Researcher: What surface does the binder cover on this target, a DUF427 domain-containing protein from Petrotogaceae?

The target sequence: MKKENVKDYPLPPKVEKVNKEVRIIFNEVEIARSSDAIRILQKNLLPVYYISKKDIKMQYLKKTERHTTCEYKGVADYFNIEVNGKTAENAAFYYPNPKKGFEGIENYISFYPAKMDACYVGNEKVDSKIGLFTGEWATSEVEIPERLKR

The starting minibinder: NEDEYTDEETFEYFVALLRDFHPDLTVEEAKERVRRAVANGLVSLDELDQYAGQIGRLVKLLMQ

Predicted structure:
């Protein structure tokens, strides 16, 4: 199989369904498991995976005051993840009021792989040392851009 | 600490990112734009995670 190249991803970003199960592990707890995940492809960025709220143990997610603005998707709100006394700060985000064209992401949440103990796409563990601050998910399906190699 | 970018690493990341979106820029032109954006307070090397989800805006700020 030919690896995807982020130079070929579109702008504006594209939302696509993920045909693999996605799982999130933090402090020995599986906080999410979903066969209804999506990923967003944006030119020059590794994919960002989002999980439906229905498949997330939401009791572990606590809203914070952080927000950021994407010119395409709108304003993102953030969560801490708190499991059994351990906290990952601002470790997940979502778009409660997405801009036109992105209505389908309203009920989906993305996690920073670097702030989790593990994220899986199918049976593959995401390489959490890649894309630390950007929330980009590095898997073997996608060629790693040079800027993400330290 | 392998989980943090130094200012030098952040600078190089901004340069590489800018050139990904504007491949006609030389390395020196991209470096000068990043230096200018930092000097003018448009971007910060200290808080790299503030640009998560805002890569398009970051690129626009670097091009100013």
């Amino acid at each position: 199989m030919k690896k995807e190249n982020v130079k070929d991803y579109p702008l504006p970003p594209k939302v696509e369904k993920v045909n693999k199960e996605v799982r999130i592990i933090f402090n020995e707890v599986e906080i999410a498991r979903s066969s209804d995940a999506i990923r967003i492809l944006q030119k020059n960025l590794l994919p960002v995976y989002y999980i439906s709220k229905k498949d997330i143990k939401m009791q572990y997610l606590k809203k914070t005051e952080r927000h950021t603005t994407c010119e395409y998707k709108g304003v993102a709100d953030y969560f801490n993840i708190e499991v059994n006394g351990k906290t990952a700060e601002n470790a997940a985000f979502y778009y409660p009021n997405p801009k036109k064209g992105f209505e389908g992401i309203e009920n989906y949440i993305s996690f920073y792989p670097a702030k989790m103990d593990a994220c899986y796409v199918g049976n593959e563990k995401v390489d959490s040392k890649i894309g630390l601050f950007t929330g980009e998910w590095a898997t073997s399906e996608v060629e790693i851009p040079e800027r993400l190699k330290r | 600490n392998e989980d943090e970018y130094t200012d030098e690493e952040t600078f190089e990341y901004f340069v590489a990112l800018l050139r990904d979106f504007h491949p006609d820029l030389t390395v020196e032109e991209a470096k000068e734009r990043v230096r200018r954006a930092v000097a003018n307070g448009l971007v910060s090397l200290d808080e790299l995670d503030q640009y998560a989800g805002q890569i398009g805006r970051l690129v626009k700020l670097l091009m100013q």

Modeller: A patch of loops, strands and helical segments, mixing hydrophobic and charged side chains. Every structure and outcome here is computed, not measured. Each variant is built on and compared with the template, the best design so far.

Researcher: The starting binder has no reliable placement, so its contacts are unknown. What does D20S+F21Y do in helix 1?

Modeller: It scores below the template. It also lacks a reliable placement, so contacts can't explain why.

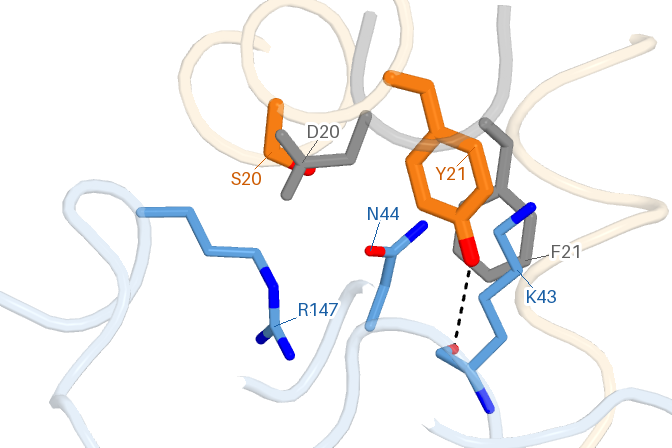
D20S+F21Y near target Lys43, Asn44 and Arg147, with old side chains gray, new ones orange and target residues blue. Dashes in these pictures mark polar contacts in a single prediction; only those that persist from model to model count as bonds in the text.

Researcher: And Y5T+L48V+Q54S, all in loops?

Modeller: The prediction is essentially unchanged, with docking still uncertain. The starting design stays the template.

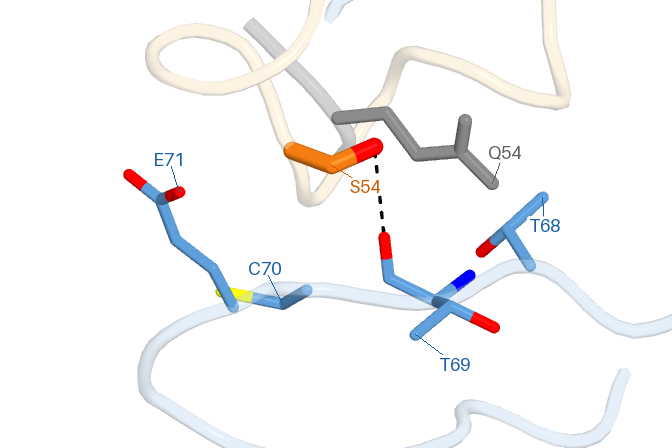
Q54S beside target Thr68, Thr69, Cys70 and Glu71.

Researcher: What about G53Q+R57F, in a loop and helix 3?

Modeller: A large predicted gain, and this becomes the template. The binder now docks convincingly. Its Gln53 lies against target Phe93 and hydrogen-bonds to Tyr112 and the Thr134 backbone, while its Phe57 only grazes target Glu71. Glutamine plausibly supplies an anchor that glycine cannot, though neither mutation is tested alone.

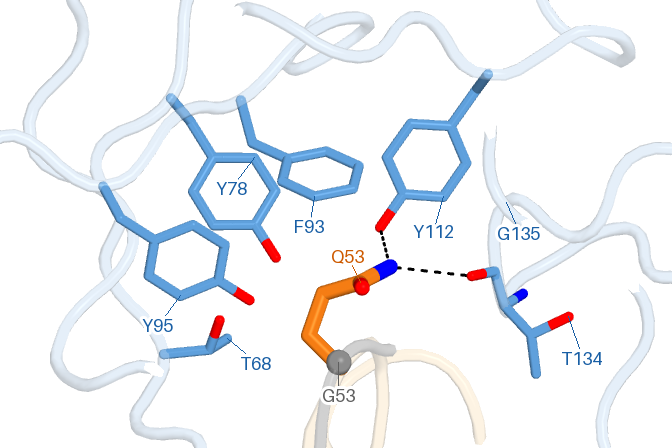
G53Q among target Phe93, Tyr95, Tyr112 and Thr134.

Researcher: Binder Phe21 rests on target Asn44, and binder Leu48 on Phe133. How does F21Y+L48P fare?

Modeller: Predicted affinity falls. Both contacts persist, and Tyr21 adds a hydrogen bond to the target's Lys43 backbone. Binder Tyr5 and Asp49 reach Phe133, but binder Ile55 loses Phe133 and Thr134. Proline may reshape the loop at the expense of that packing.

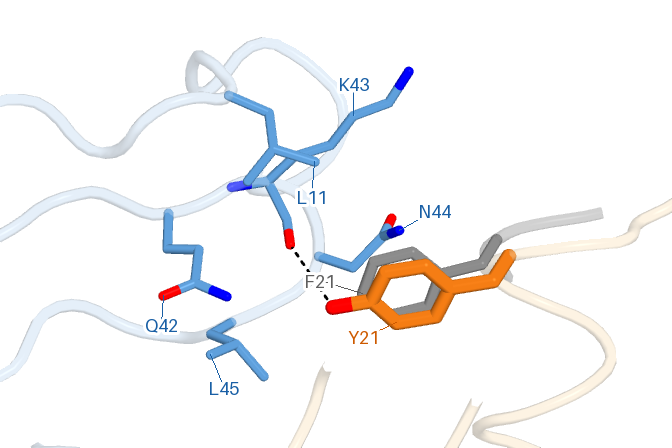
F21Y near target Lys43, Asn44 and Leu45.

Researcher: Q53A+I55F changes that glutamine and the helix 3 isoleucine, which sits against target Leu45, Phe133 and Thr134. What happens?

Modeller: It scores far below the template, with no dependable docking. Alanine cannot make glutamine's hydrogen bonds, and phenylalanine may crowd the isoleucine's space.

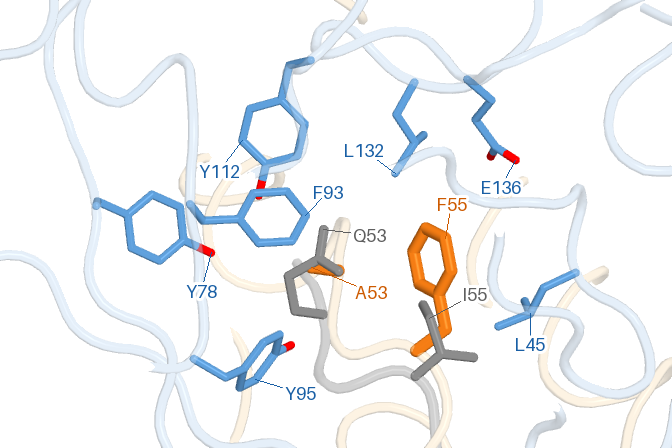
Q53A+I55F with target Leu45, Phe93 and Tyr112.

Researcher: Binder Tyr5 leans on target Leu132 and Arg150, and Leu17, in helix 1, on Arg147. What of Y5F+L17N?

Modeller: The predicted loss is large, and the placement becomes uncertain. Asparagine is a poor helix former and offers less hydrophobic surface to arginine's stem, though the missing tyrosine hydroxyl could also matter.

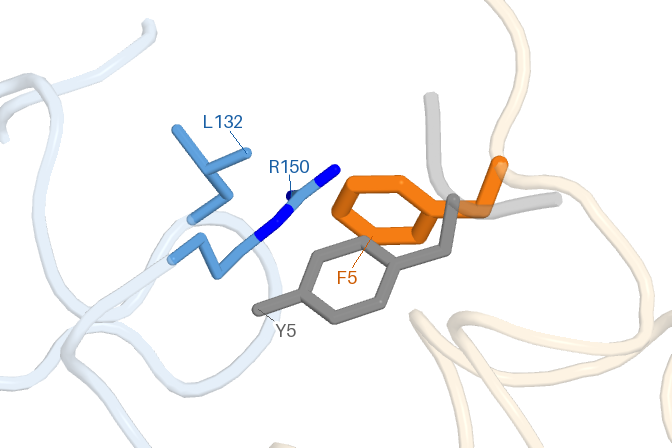
Y5F, laid onto the template's pose, by target Leu132 and Arg150.

Researcher: Binder Glu9, in helix 1, forms a salt bridge with target Arg150, and Asp49 has a backbone hydrogen bond to Arg66. What if both change, along with the Phe21 on Asn44, in E9H+F21L+D49S?

Modeller: Predicted affinity falls sharply, and no arrangement is trustworthy. Removing two acids that face arginines is a plausible cause, but the lost aromatic ring may contribute.

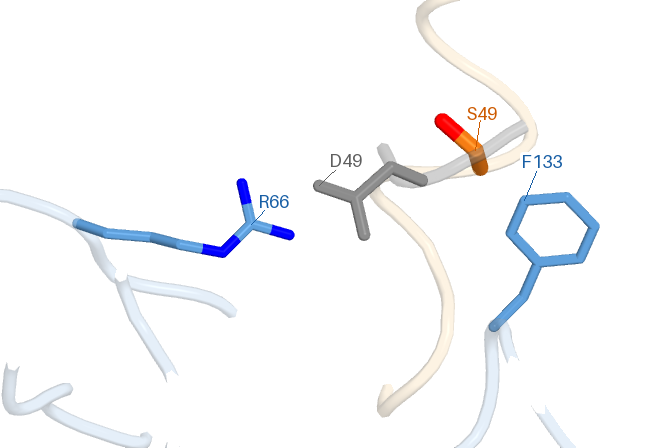
D49S near target Arg66 and Phe133.

Researcher: L48W+D49E+Q53Y alters the loop residues touching target Phe133, Arg66 and the Phe93 site. How does it score?

Modeller: Far below the template, without a credible docking. All three side chains grow, so the loop may no longer fit.

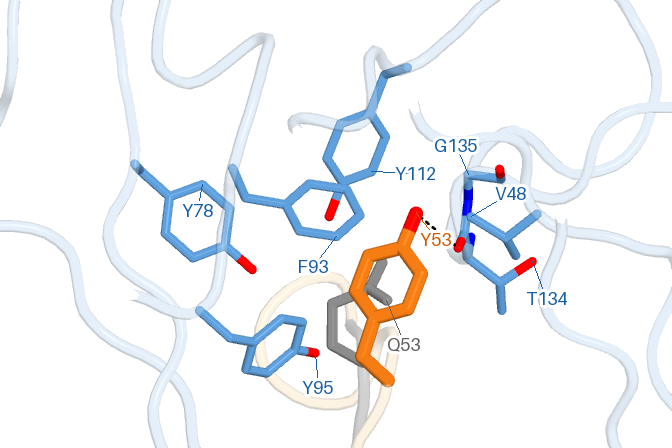
Q53Y among target Tyr78, Phe93, Tyr95 and Tyr112.

Researcher: And F21L+L48Y, at the contacts with target Asn44 and Phe133?

Modeller: A large predicted loss, leaving the binder's position unresolved. Leucine lacks the ring's flat face, and tyrosine may be too bulky at 48. Their effects can't be separated.

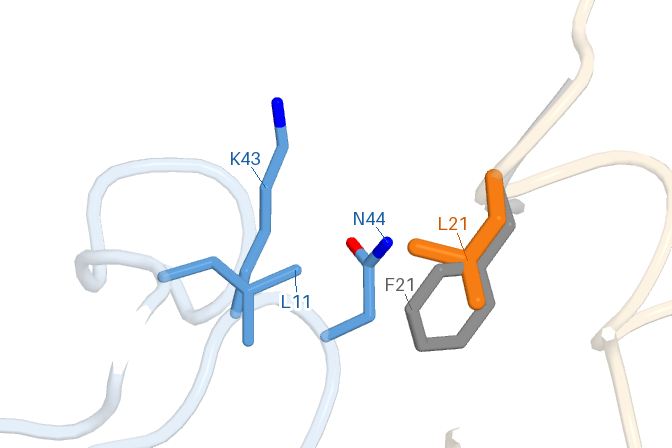
F21L beside target Leu11, Lys43 and Asn44.

Researcher: Binder Asp20 has a salt bridge to target Arg147 and a backbone hydrogen bond to Asn44. What does Y5Q+D20W do, which also replaces the ring on Leu132 and Arg150?

Modeller: Predicted affinity drops steeply, and the docking is no longer reliable. Tryptophan cannot form that salt bridge, and glutamine probably covers Leu132 less well.

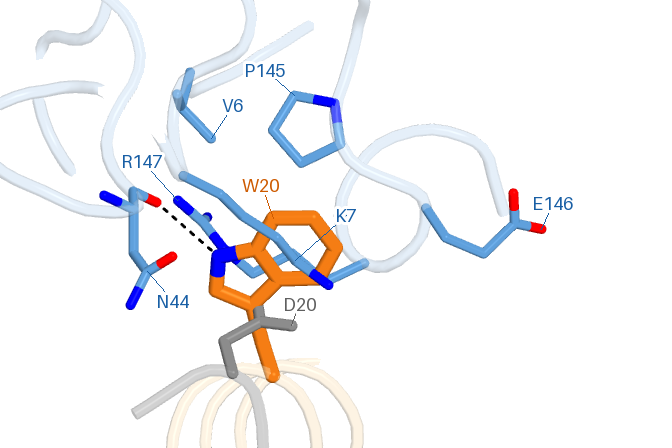
D20W near target Asn44, Glu146 and Arg147.

Researcher: Binder Asp3, in a loop, brushes target Leu132. Ala16, in helix 1, rests on Arg147, and Gly56, in helix 3, skims Glu71. What comes of D3L+A16G+G56Q?

Modeller: It scores above the template and replaces it. Leu3 packs against Leu132, and Gln56 against target Leu11 and Tyr72, while Gly16 hardly reaches Arg147. Binder Phe21 gains target Lys43, and binder Gln54 loses Thr68. The new packing at 3 and 56 probably outweighs what is given up.

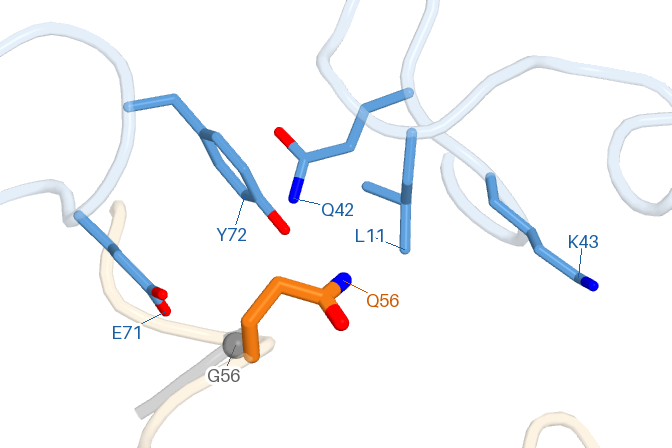
G56Q with target Leu11, Glu71 and Tyr72.

Researcher: In the binder's loop, Ala52 touches target Phe133, while Gln54 lies on Thr69 and hydrogen-bonds to its backbone. What about A52G+Q54G?

Modeller: That brings a predicted loss. Both glycines make only glancing contact. Binder Gln53 gains a backbone hydrogen bond to target Thr68, but Ile55 leaves Phe133 and Thr134, and Phe21 leaves Lys43. Losing the alanine methyl and loosening the loop may undermine the packing around Phe133.

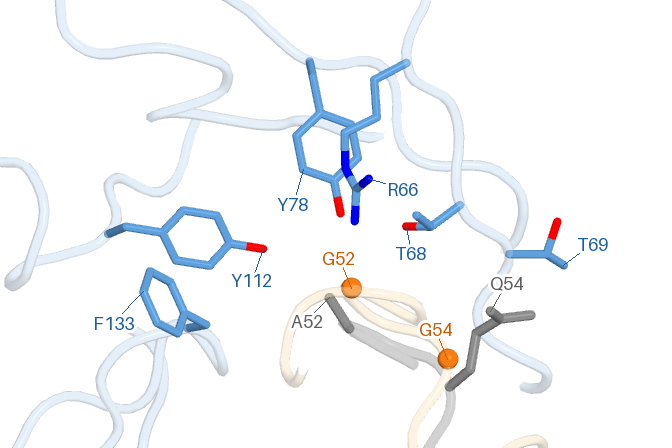
A52G+Q54G near target Thr68, Thr69 and Phe133.

Researcher: D20Y+Q53Y replaces the partner of target Asn44 and Arg147, and the glutamine bonded to Tyr112 and Thr134. The result?

Modeller: It scores far below the template and has no convincing placement. The salt bridge cannot survive, and a rigid ring probably cannot mimic glutamine's amide.

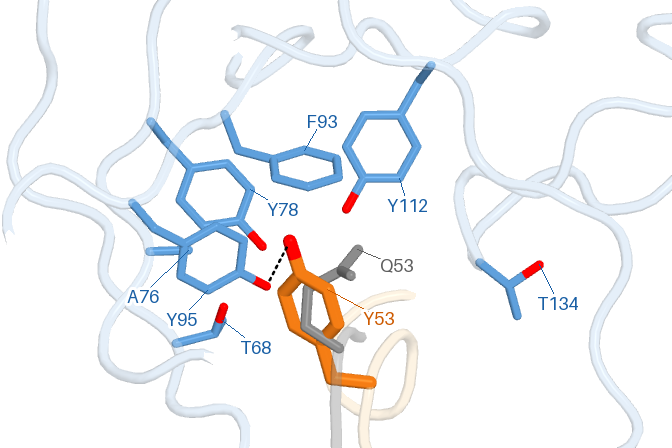
Q53Y beside target Tyr78, Phe93, Tyr112 and Thr134.

Researcher: Binder Phe21 now touches target Lys43 and Asn44, and Asp49 holds Arg66 by both a salt bridge and a backbone hydrogen bond. How does F21Y+D49E do?

Modeller: Predicted affinity falls. Tyr21 stays on Asn44 and bonds to the Lys43 backbone. Glu49 pairs with target Arg66 and Lys115 but lacks the backbone bond. The binder shifts: its Tyr13 gains Thr134 and Leu148 and its Gln50 gains Thr68, while its Glu2 and Glu4 lose backbone bonds to Arg150 and its Tyr5 leaves Leu132. The new contacts apparently don't repay the loosened N-terminal loop.

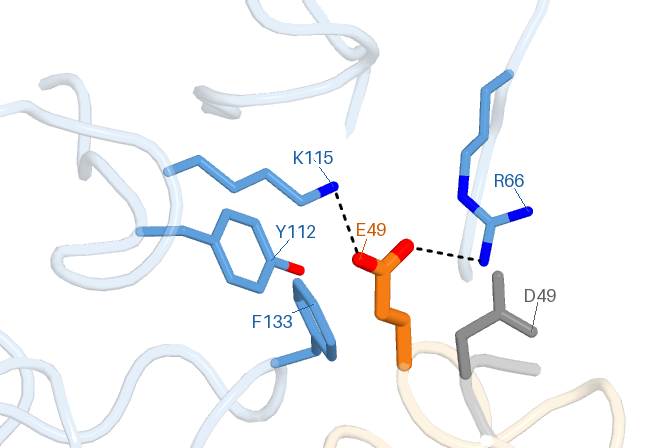
D49E with target Arg66 and Lys115.

Researcher: What about E2M+L17P, given Glu2's backbone bond to target Arg150 and Leu17's contact with Arg147?

Modeller: The predicted loss is large, with no dependable docking. Proline probably disrupts helix 1, although losing an acid near Arg150 may add to it.

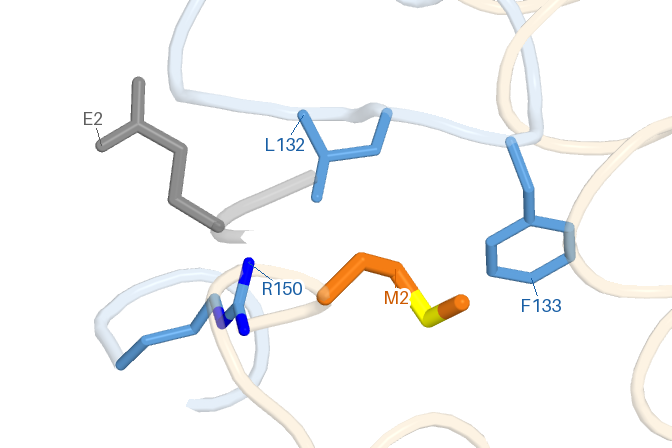
E2M, laid onto the template's pose, near target Leu132, Phe133 and Arg150.

Researcher: And L48I+Q54G, at the loop's contacts with target Phe133 and Thr69?

Modeller: Predicted affinity rises, so both mutations are kept. Ile48 still packs against Phe133, while Gly54 only brushes Thr69 and Glu71. Isoleucine may fit better, or glycine may ease the turn into helix 3; the contacts don't settle it. Gln54's hydrogen bond looks dispensable, which makes A52G the likelier culprit in the earlier pairing.

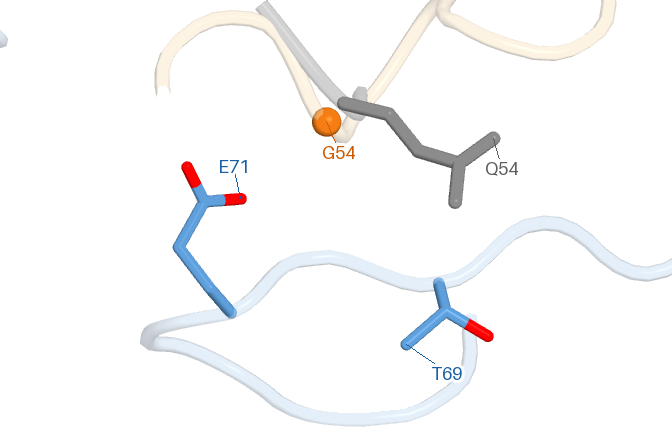
Q54G beside target Thr69 and Glu71.

Researcher: Which design is best overall?

Modeller: That last variant, which carries D3L+A16G+L48I+G53Q+Q54G+G56Q+R57F. It scores far above the start and has a confidently predicted interface.

Its sequence: NELEYTDEETFEYFVGLLRDFHPDLTVEEAKERVRRAVANGLVSLDEIDQYAQGIQFLVKLLMQ

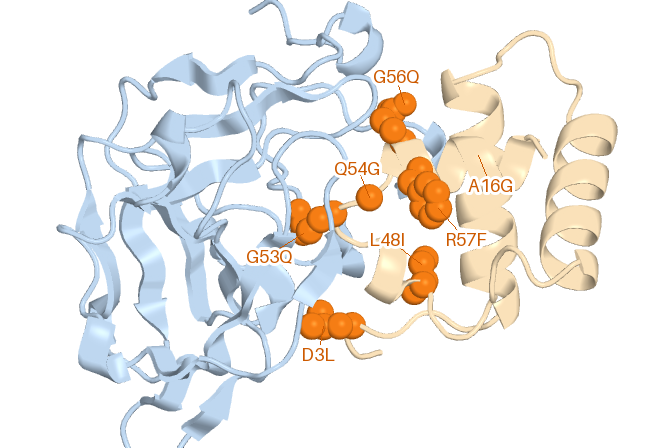
The final complex, target pale blue and binder pale orange, with side chains that differ from the start as orange spheres.

Researcher: So what does this target want from a binder?

Modeller: The predictions favor hydrophobic cover for target Leu132 and Phe133, supplied by binder Leu3, Tyr5, Tyr13, Ile48, Ala52 and Ile55. They favor glutamine at binder position 53, which in the final model lies against target Thr68, Cys70 and Phe93 and hydrogen-bonds to Tyr95. Another glutamine, at 56, reaches target Leu11, Glu71 and Tyr72.

Acids suit the target's arginines: binder Glu9 at Arg150, Asp20 at Arg147 and Asp49 by Arg66. Binder Leu17 adds packing on Arg147, and Phe21 on Lys43 and Asn44.

Since mutations always come in groups, the warnings are tentative. The predictions disfavor aromatic rings at binder positions 20, 48, 53 and 55, proline at 17 or 48, glycine at 52, and replacing Phe21 or Asp49 even with close relatives. An extra hydrogen bond or salt bridge seems worth little when packing is lost elsewhere.